Client: How does a binder grip a site where greasy side chains lie among charged ones? The target is a kanamycin nucleotidyltransferase C-terminal domain-containing protein from Staphylococcus, and the binder is an 89-residue minibinder.

Target: QFFSILPIYDSGGYLEKVYQTAKSVEAQTFHDAICALIVEELFEYAGKWRNIRVQGPTTFLPSLPVQVAMAGAMLIGLHHRICYTTSASVLTEAVKQADLPSGYGHLCQFVMSGQLSDSDKLLESLEHFWNGIQEWTERHGYIVDVSKRIPF

Starting binder: MKISFWADFLLKFEIKQIAKVLNDEERDDFKRFVRRMSDDDVIEKLRKMIEFVEKLLKKVKDPERRERIEKLLDQLISLLEYFSEASSS

The two are predicted to dock like this:
Amino acid sequence: QFFSILPIYDSGGYLEKVYQTAKSVEAQTFHDAICALIVEELFEYAGKWRNIRVQGPTTFLPSLPVQVAMAGAMLIGLHHRICYTTSASVLTEAVKQADLPSGYGHLCQFVMSGQLSDSDKLLESLEHFWNGIQEWTERHGYIVDVSKRIPF
Amino acid sequence: MKISFWADFLLKFEIKQIAKVLNDEERDDFKRFVRRMSDDDVIEKLRKMIEFVEKLLKKVKDPERRERIEKLLDQLISLLEYFSEASSS
Repeated sequence: QFFSILPIYDSGGYLEKVYQTAKSVEAQTFHDAICALIVEELFEYAGKWRNIRVQGPTTFLPSLPVQVAMAGAMLIGLHHRICYTTSASVLTEAVKQADLPSGYGHLCQFVMSGQLSDSDKLLESLEHFWNGIQEWTERHGYIVDVSKRIPF
Repeated sequence: MKISFWADFLLKFEIKQIAKVLNDEERDDFKRFVRRMSDDDVIEKLRKMIEFVEKLLKKVKDPERRERIEKLLDQLISLLEYFSEASSS
């Protein structure tokens, strides 16, 4: 009978409005978290490697590319709202996702292979990834607080 | 079965958002509250943060502060529902 079908179709539109409002809150929450991740984490890391360029390669910390690759995986995971399987598989799963920021795969190749001693190549890879993030955030409409980005 | 790598970041993000709507005395209380839940999992932390924010909302009179706190509460509930669905089997 039509009565048992009516709740499914929601002829008054009330359940659809509640559902769309809840989905809007969820989307905005993840959007704001992504914007905060970019400003509070990735900008901080970018500041660190750009200081190395000013002060010279002898101040390079091999842990920095690892930290940036993991922050990138966090960004990708928030964007796709996916849960990685284990902490050990995070980077291998992240590089398989669709629509990666340019340069992420290359950075992760350095990190996962342990090739962390060539600071010039790693700085180039980090800068490539940072430019990729900027293009990627613009394409997806992630709005960051400009007052926290400039000038360092 | 899947583990949310970014759950710790989301929790830190929400903790910072709550701290931004607190006065100095409330912020000191909140810092102690955060330390007490350090061993809790993601879902339990979210439930406790919701309780904290609900108690705060009962005390705050200023309409502008109330609106900000209500938005935070909506965000926390949305995250709790998300993680609850992701962990169910």

Consultant: It has to cover nonpolar residues such as target Phe30, Met74 and Leu78 while accommodating nearby acids such as Glu40 and Glu41. The starting design uses mainly its first and fourth helices. Every structure and binding outcome here is a prediction, with no measurement behind it.

Client: The first step mutates binder phenylalanine 9 to leucine and glutamate 14 to lysine. Phe9 lies against target Leu37, Glu41, Met74 and Leu78, while Glu14 grazes Thr29.

Consultant: The pair ranks worse than the starting design, and no reliable binding pose emerges. Leucine may be too small to fill the ring's place, though the charge reversal could also contribute.

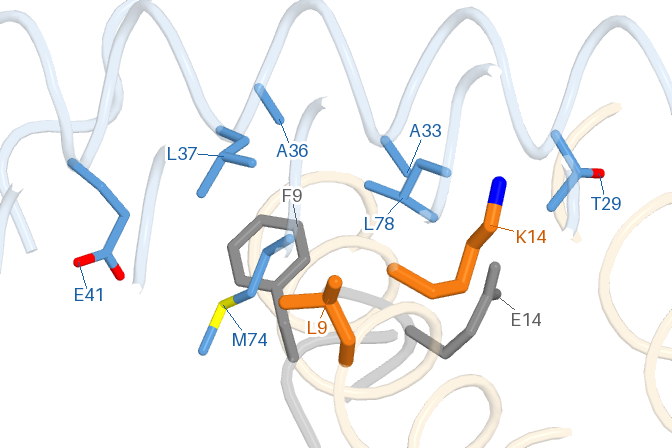
Phenylalanine 9 to leucine and glutamate 14 to lysine near target Thr29, Leu37 and Met74, with old side chains gray, new ones orange and target residues blue. Throughout, dashed lines are the polar contacts of just the one model drawn; the discussion ignores those that don't recur across predictions.

Client: What about lysine 2 to isoleucine with aspartate 74 to glutamine? Lys2, in a loop, has no lasting contact, and Asp74 brushes target Val25.

Consultant: That is predicted to be neutral, so the starting design remains the current lead. Ile2 reaches target Cys83 and Thr85, and Gln74 still only brushes Val25. Extra contact at the rim apparently adds little.

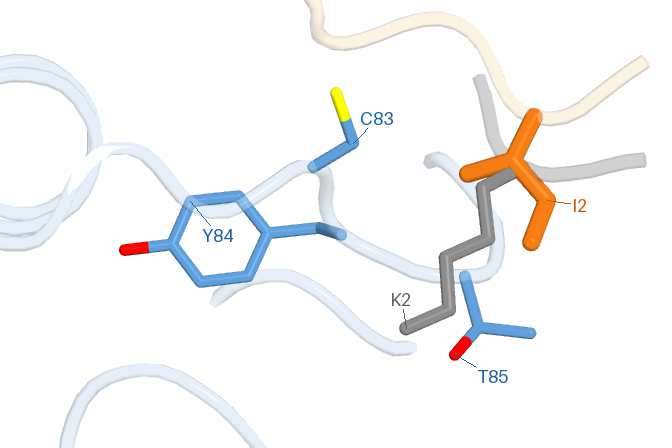
Lysine 2 to isoleucine beside target Cys83, Tyr84 and Thr85.

Client: Next come phenylalanine 13 to valine and leucine 79 to glutamine. Phe13 covers target Asp32, Ala33 and Ala36, and Leu79 meets Thr29 and Phe30.

Consultant: This ranks far worse, with no dependable pose. Target alanines leave room that a ring probably fills better than valine, and glutamine brings a polar amide to a greasy contact.

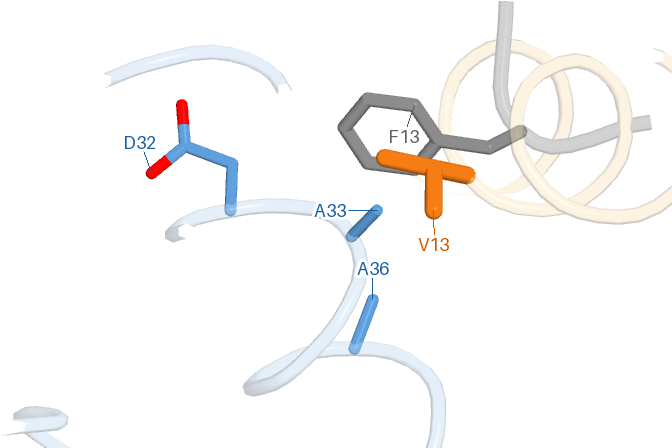
Phenylalanine 13 to valine by target Asp32, Ala33 and Ala36.

Client: And serine 78 to aspartate with tyrosine 82 to serine? Ser78 touches target Glu26, while Tyr82 rests on Phe30 and Arg81 and hydrogen-bonds to the Arg81 backbone.

Consultant: They are predicted to be strongly deleterious, leaving the placement uncertain. Aspartate may repel target Glu26, and serine lacks tyrosine's surface and reach.

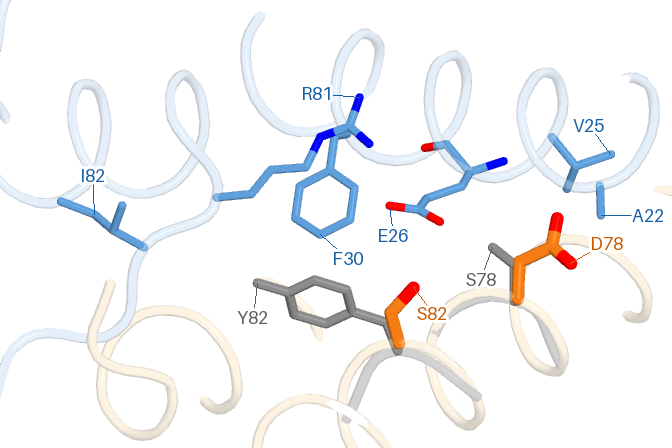
Serine 78 to aspartate and tyrosine 82 to serine, overlaid on the lead's pose near target Glu26, Phe30 and Arg81.

Client: Consider tryptophan 6 to phenylalanine and leucine 10 to arginine. Both original residues touch target Phe30 and Leu78; Trp6 also meets Met74 and Ile82, hydrogen-bonding to the Ile82 backbone.

Consultant: The variant ranks far worse and has no trustworthy pose. Burying arginine's charge is a plausible cause, although the smaller ring's share is unknown.

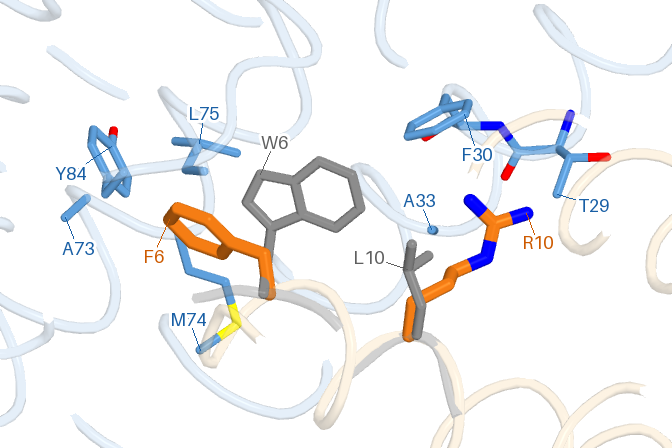
Tryptophan 6 to phenylalanine and leucine 10 to arginine, overlaid on the lead's pose near target Phe30 and Met74.

Client: Suppose phenylalanine 5 to methionine accompanies phenylalanine 13 to valine. Phe5 nestles among target Met70, Met74, Tyr84 and Val90, and Phe13 covers the alanine patch.

Consultant: It ranks worse, again without a convincing pose. Flexible methionine may replace a flat ring poorly, but Val13 has now featured in two setbacks and could account for this one.

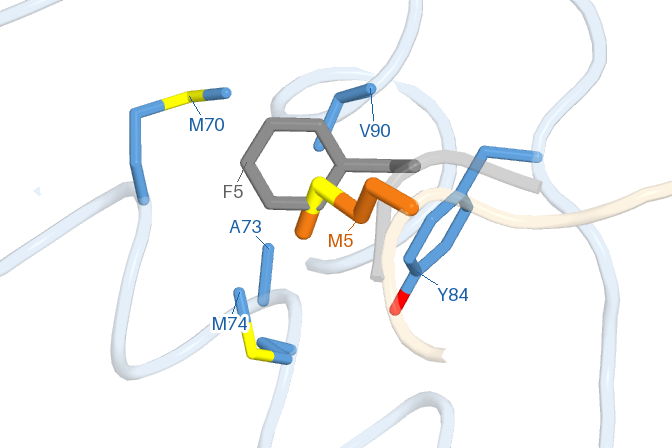
Phenylalanine 5 to methionine among target Met70, Met74, Tyr84 and Val90.

Client: How about lysine 16 to leucine and aspartate 74 to leucine? Lys16 forms a salt bridge with target Glu40, and Asp74 skims Val25.

Consultant: The prediction is deleterious, with no settled pose. Leucine cannot pair with an acid, so the lost bridge is a reasonable suspect.

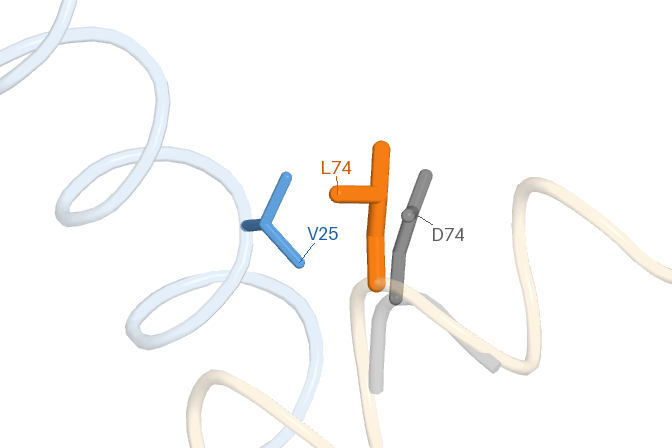
Aspartate 74 to leucine near target Val25.

Client: Then there are lysine 20 to glutamine and lysine 71 to glutamate. Neither lysine touches the target consistently.

Consultant: This ranks better and becomes the current lead. Gln20 meets target Ile150, binder Ile15 reaches Phe152, and binder Lys16 touches both. Glu71 stays clear. Engaging the target's tail may help, as might the reduced positive charge.

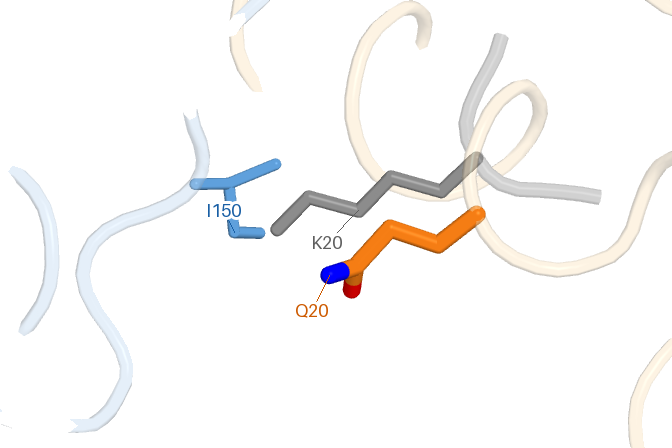
Lysine 20 to glutamine beside target Ile150.

Client: Now take tryptophan 6 to isoleucine and leucine 76 to valine. Trp6 spans target Phe30, Met74, Gly77, Leu78, Arg81 and Ile82, with its backbone hydrogen bond to Ile82. Leu76 has no steady contact.

Consultant: The result ranks far better, and both mutations are carried forward. Ile6 gives up the hydrogen bond and sits against target Met74, Gly77, Leu78 and Cys83. A compact side chain may let the helix seat more comfortably, though Val76, still away from the target, could act through the binder's fold.

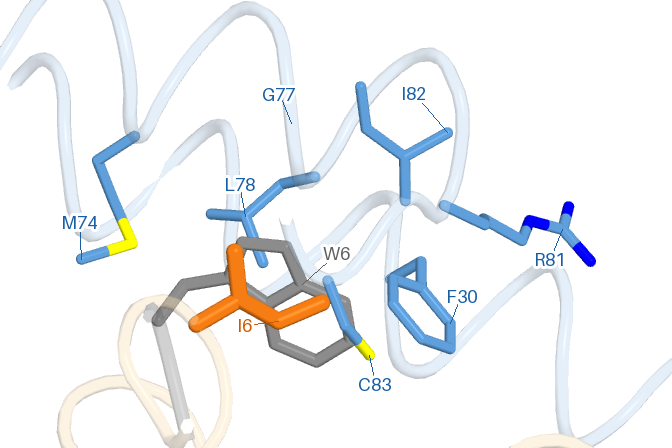
Tryptophan 6 to isoleucine among target Met74, Gly77, Leu78 and Cys83.

Client: What of leucine 10 to tyrosine with phenylalanine 83 to histidine? Leu10 contacts target Phe30 and Leu78, and binder Phe83 touches target Cys83.

Consultant: A large drop in rank follows, and the pose becomes unreliable. Leucine's space may not admit a bulky ring with a hydroxyl, while histidine makes the other contact more polar.

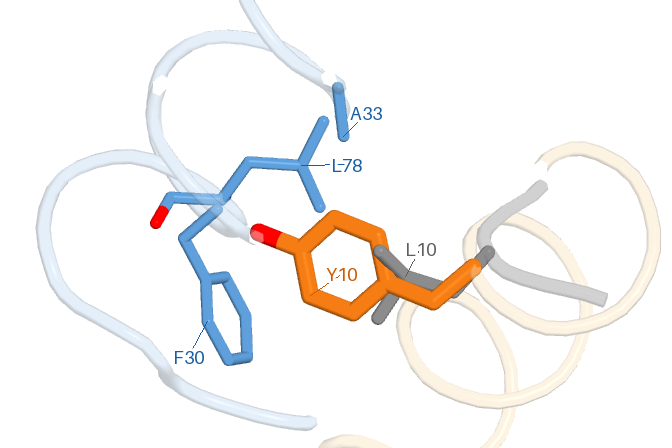
Leucine 10 to tyrosine, overlaid on the lead's pose near target Phe30, Ala33 and Leu78.

Client: Another step pairs isoleucine 6 to tryptophan with tyrosine 82 to phenylalanine. Ile6 sits by target Met74 and Leu78; Tyr82 touches Phe30, Arg81 and Cys83 and bonds to the Arg81 backbone.

Consultant: It ranks worse. Trp6 regains its broad contacts and its bond to target Ile82, while Phe82 touches Glu26, Phe30 and Arg81 but has no hydroxyl to bond with. Either that loss or tryptophan's bulk could be responsible.

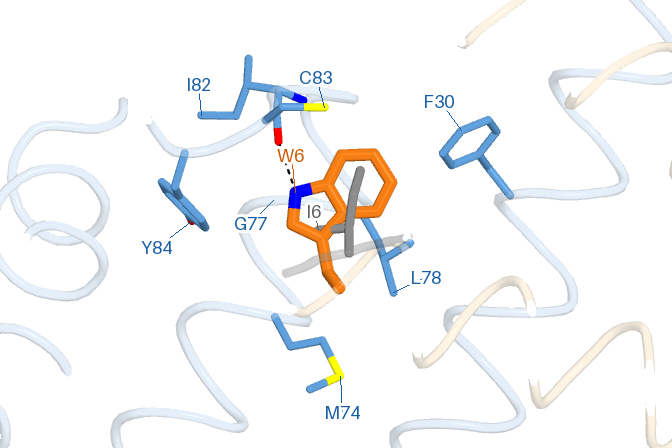
Isoleucine 6 to tryptophan near target Phe30, Met74 and Ile82.

Client: And isoleucine 3 to histidine with isoleucine 6 to leucine? Ile3 touches target Cys83, as does Ile6 alongside Met74, Gly77 and Leu78.

Consultant: These are predicted to be neutral, and the current lead stands. His3 makes no lasting contact, and Leu6 keeps target Gly77 and Leu78. Binder Lys12 gains a salt bridge to Glu41, and binder Ser78 a hydrogen bond to the Glu26 backbone, perhaps offsetting the losses.

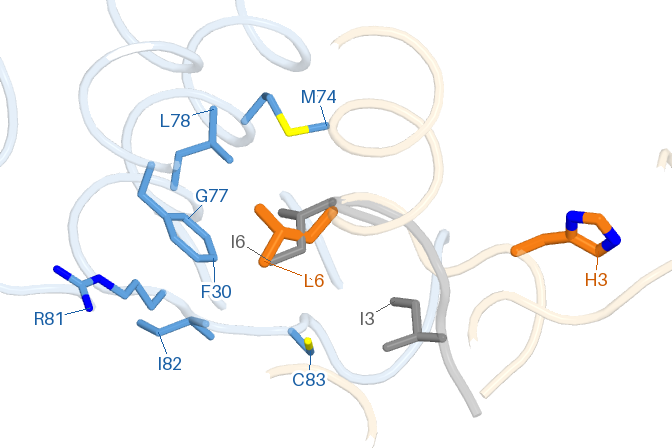
Isoleucine 3 to histidine and isoleucine 6 to leucine near target Gly77, Leu78 and Cys83.

Client: What happens with phenylalanine 5 to tryptophan and isoleucine 6 to valine? Phe5 contacts target Met70, Ala73, Met74, Tyr84 and Val90, and Ile6 reaches Gly77 and Leu78.

Consultant: The combination ranks worse. Trp5 finds no new partners, while Val6 touches target Met74 and Tyr84 but misses Gly77 and Leu78. The larger ring may crowd its pocket, or valine may be too short.

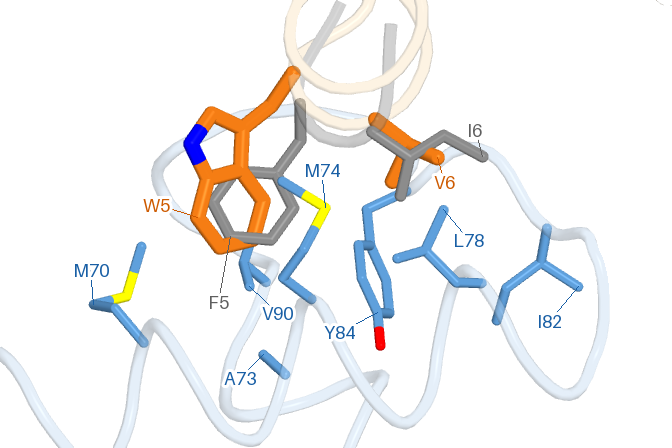
Phenylalanine 5 to tryptophan and isoleucine 6 to valine near target Met70, Met74 and Tyr84.

Client: Take glutamate 14 to lysine and lysine 16 to glycine. Glu14 grazes target Thr29, and Lys16 pairs with Glu40.

Consultant: They are predicted to be deleterious. Lys14 still grazes target Thr29, while Gly16 loses the bridge and just skims Ile150 and Pro151. Glycine also tends to loosen helices. Both replacements of Lys16 accompany a decline, suggesting that its charge matters.

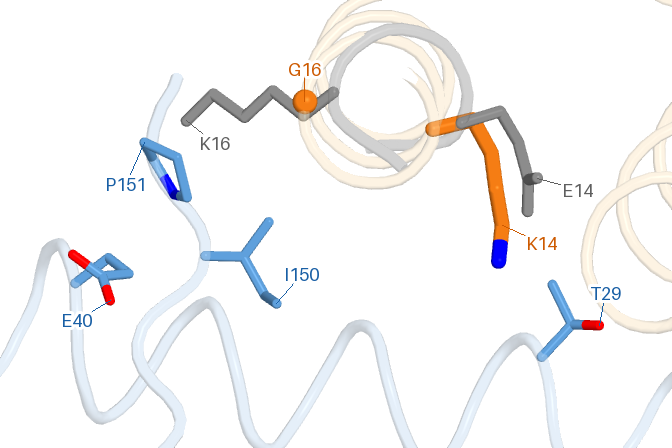
Glutamate 14 to lysine and lysine 16 to glycine near target Thr29, Glu40 and Ile150.

Client: How do isoleucine 3 to asparagine and phenylalanine 13 to threonine fare? Ile3 touches target Cys83, and Phe13 covers Asp32, Ala33 and Ala36.

Consultant: They rank far worse, despite some new contacts elsewhere. Asn3 has no steady partner, and Thr13 scarcely reaches the target alanines. As with valine, a short side chain probably leaves that patch uncovered.

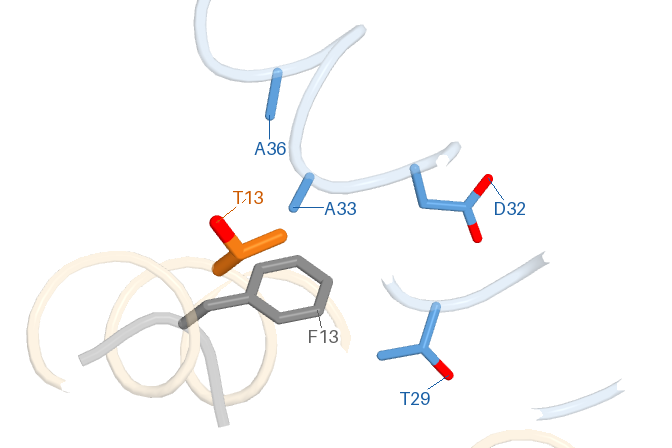
Phenylalanine 13 to threonine by target Asp32, Ala33 and Ala36.

Client: What about isoleucine 6 to methionine and leucine 10 to tryptophan? Both original residues touch target Leu78, with Ile6 also on Met74 and Leu10 on Phe30.

Consultant: The predicted effect is strongly deleterious, and no credible pose remains. Arginine, tyrosine and tryptophan all exceed leucine in size, so position 10 may be cramped, although each came with another mutation.

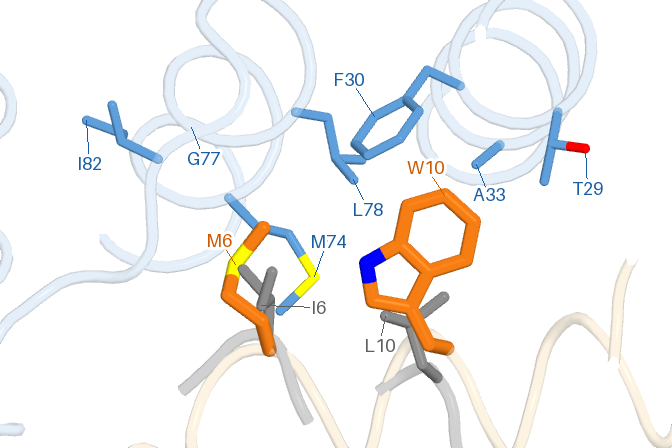
Isoleucine 6 to methionine and leucine 10 to tryptophan near target Phe30, Met74 and Leu78.

Client: Consider phenylalanine 9 to histidine and tyrosine 82 to glutamate. Phe9 touches target Ala33, Leu37, Glu41, Met74 and Leu78; Tyr82 lies on Phe30 and bonds to the Arg81 backbone.

Consultant: This ranks far worse, with its placement unresolved. Both mutations put smaller, more polar groups against greasy surfaces, which probably makes burial costly.

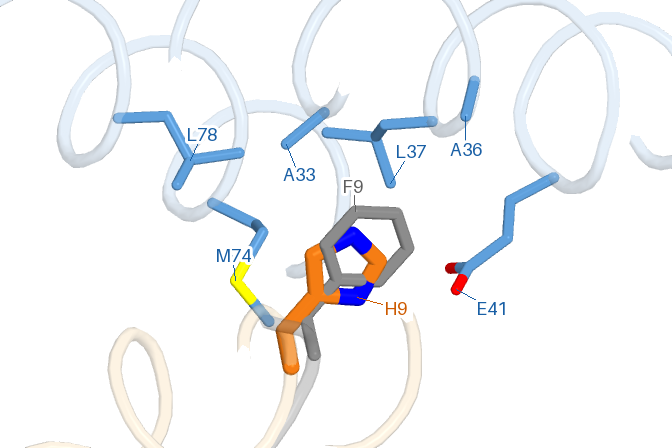
Phenylalanine 9 to histidine among target Leu37, Glu41, Met74 and Leu78.

Client: And isoleucine 3 to asparagine with serine 78 to alanine? Ile3 touches target Cys83, while Ser78 meets Val25 and Glu26.

Consultant: The pair is predicted to be beneficial and becomes the current lead. Asn3 touches target Thr86 and hydrogen-bonds to Ser87, Ala78 keeps serine's partners, and binder Ile6 shifts from Leu78 and Cys83 to Tyr84. The new bond may help, as may alanine's preference for helices. Asn3 lacked that bond alongside Thr13, so it seems to depend on context.

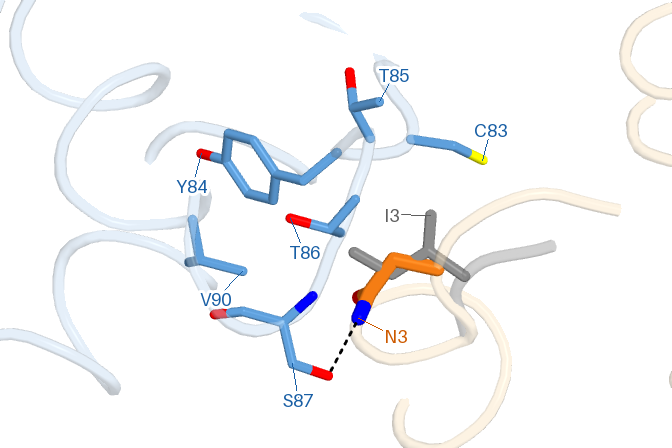
Isoleucine 3 to asparagine beside target Thr86 and Ser87.

Client: Which design is best overall?

Consultant: That one, which ranks far better than the start and has a confidently predicted interface. It carries Asn3, Ile6, Gln20, Glu71, Val76 and Ala78.

Final binder: MKNSFIADFLLKFEIKQIAQVLNDEERDDFKRFVRRMSDDDVIEKLRKMIEFVEKLLKKVKDPERRERIEELLDQVIALLEYFSEASSS

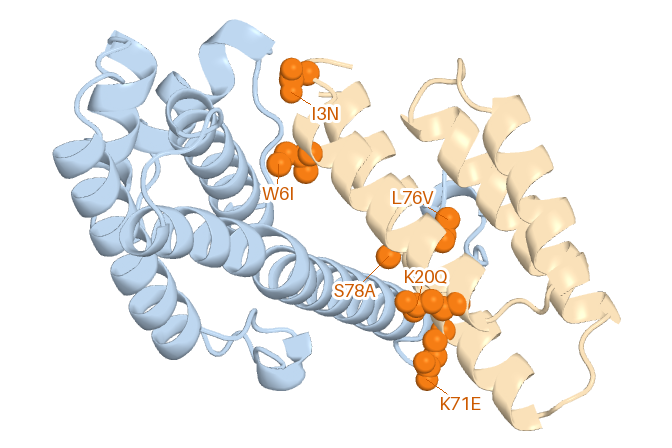
The final complex, with the target pale blue, the binder pale orange and side chains that differ from the start as orange spheres.

Client: So what does this target want from a binder?

Consultant: Mutations came in pairs, so individual preferences are inferences. The predictions favor a nonpolar core: binder Phe5 by target Met70 and Val90, Phe9 by Leu37 and Met74, and Phe13 over Ala33 and Ala36. Position 6 suits isoleucine or leucine. Binder Leu10, Leu79 and Tyr82 surround target Phe30, with the tyrosine also bonding to the Arg81 backbone.

Around that core, they favor Asn3 near target Ser87, a small uncharged residue at binder position 78, and complementary charges: binder Lys16 with target Glu40, Lys12 with Glu41, and Glu85 with Lys23. They argue against enlarging position 10, shrinking position 13, removing Lys16, or placing charged or small polar groups in the core.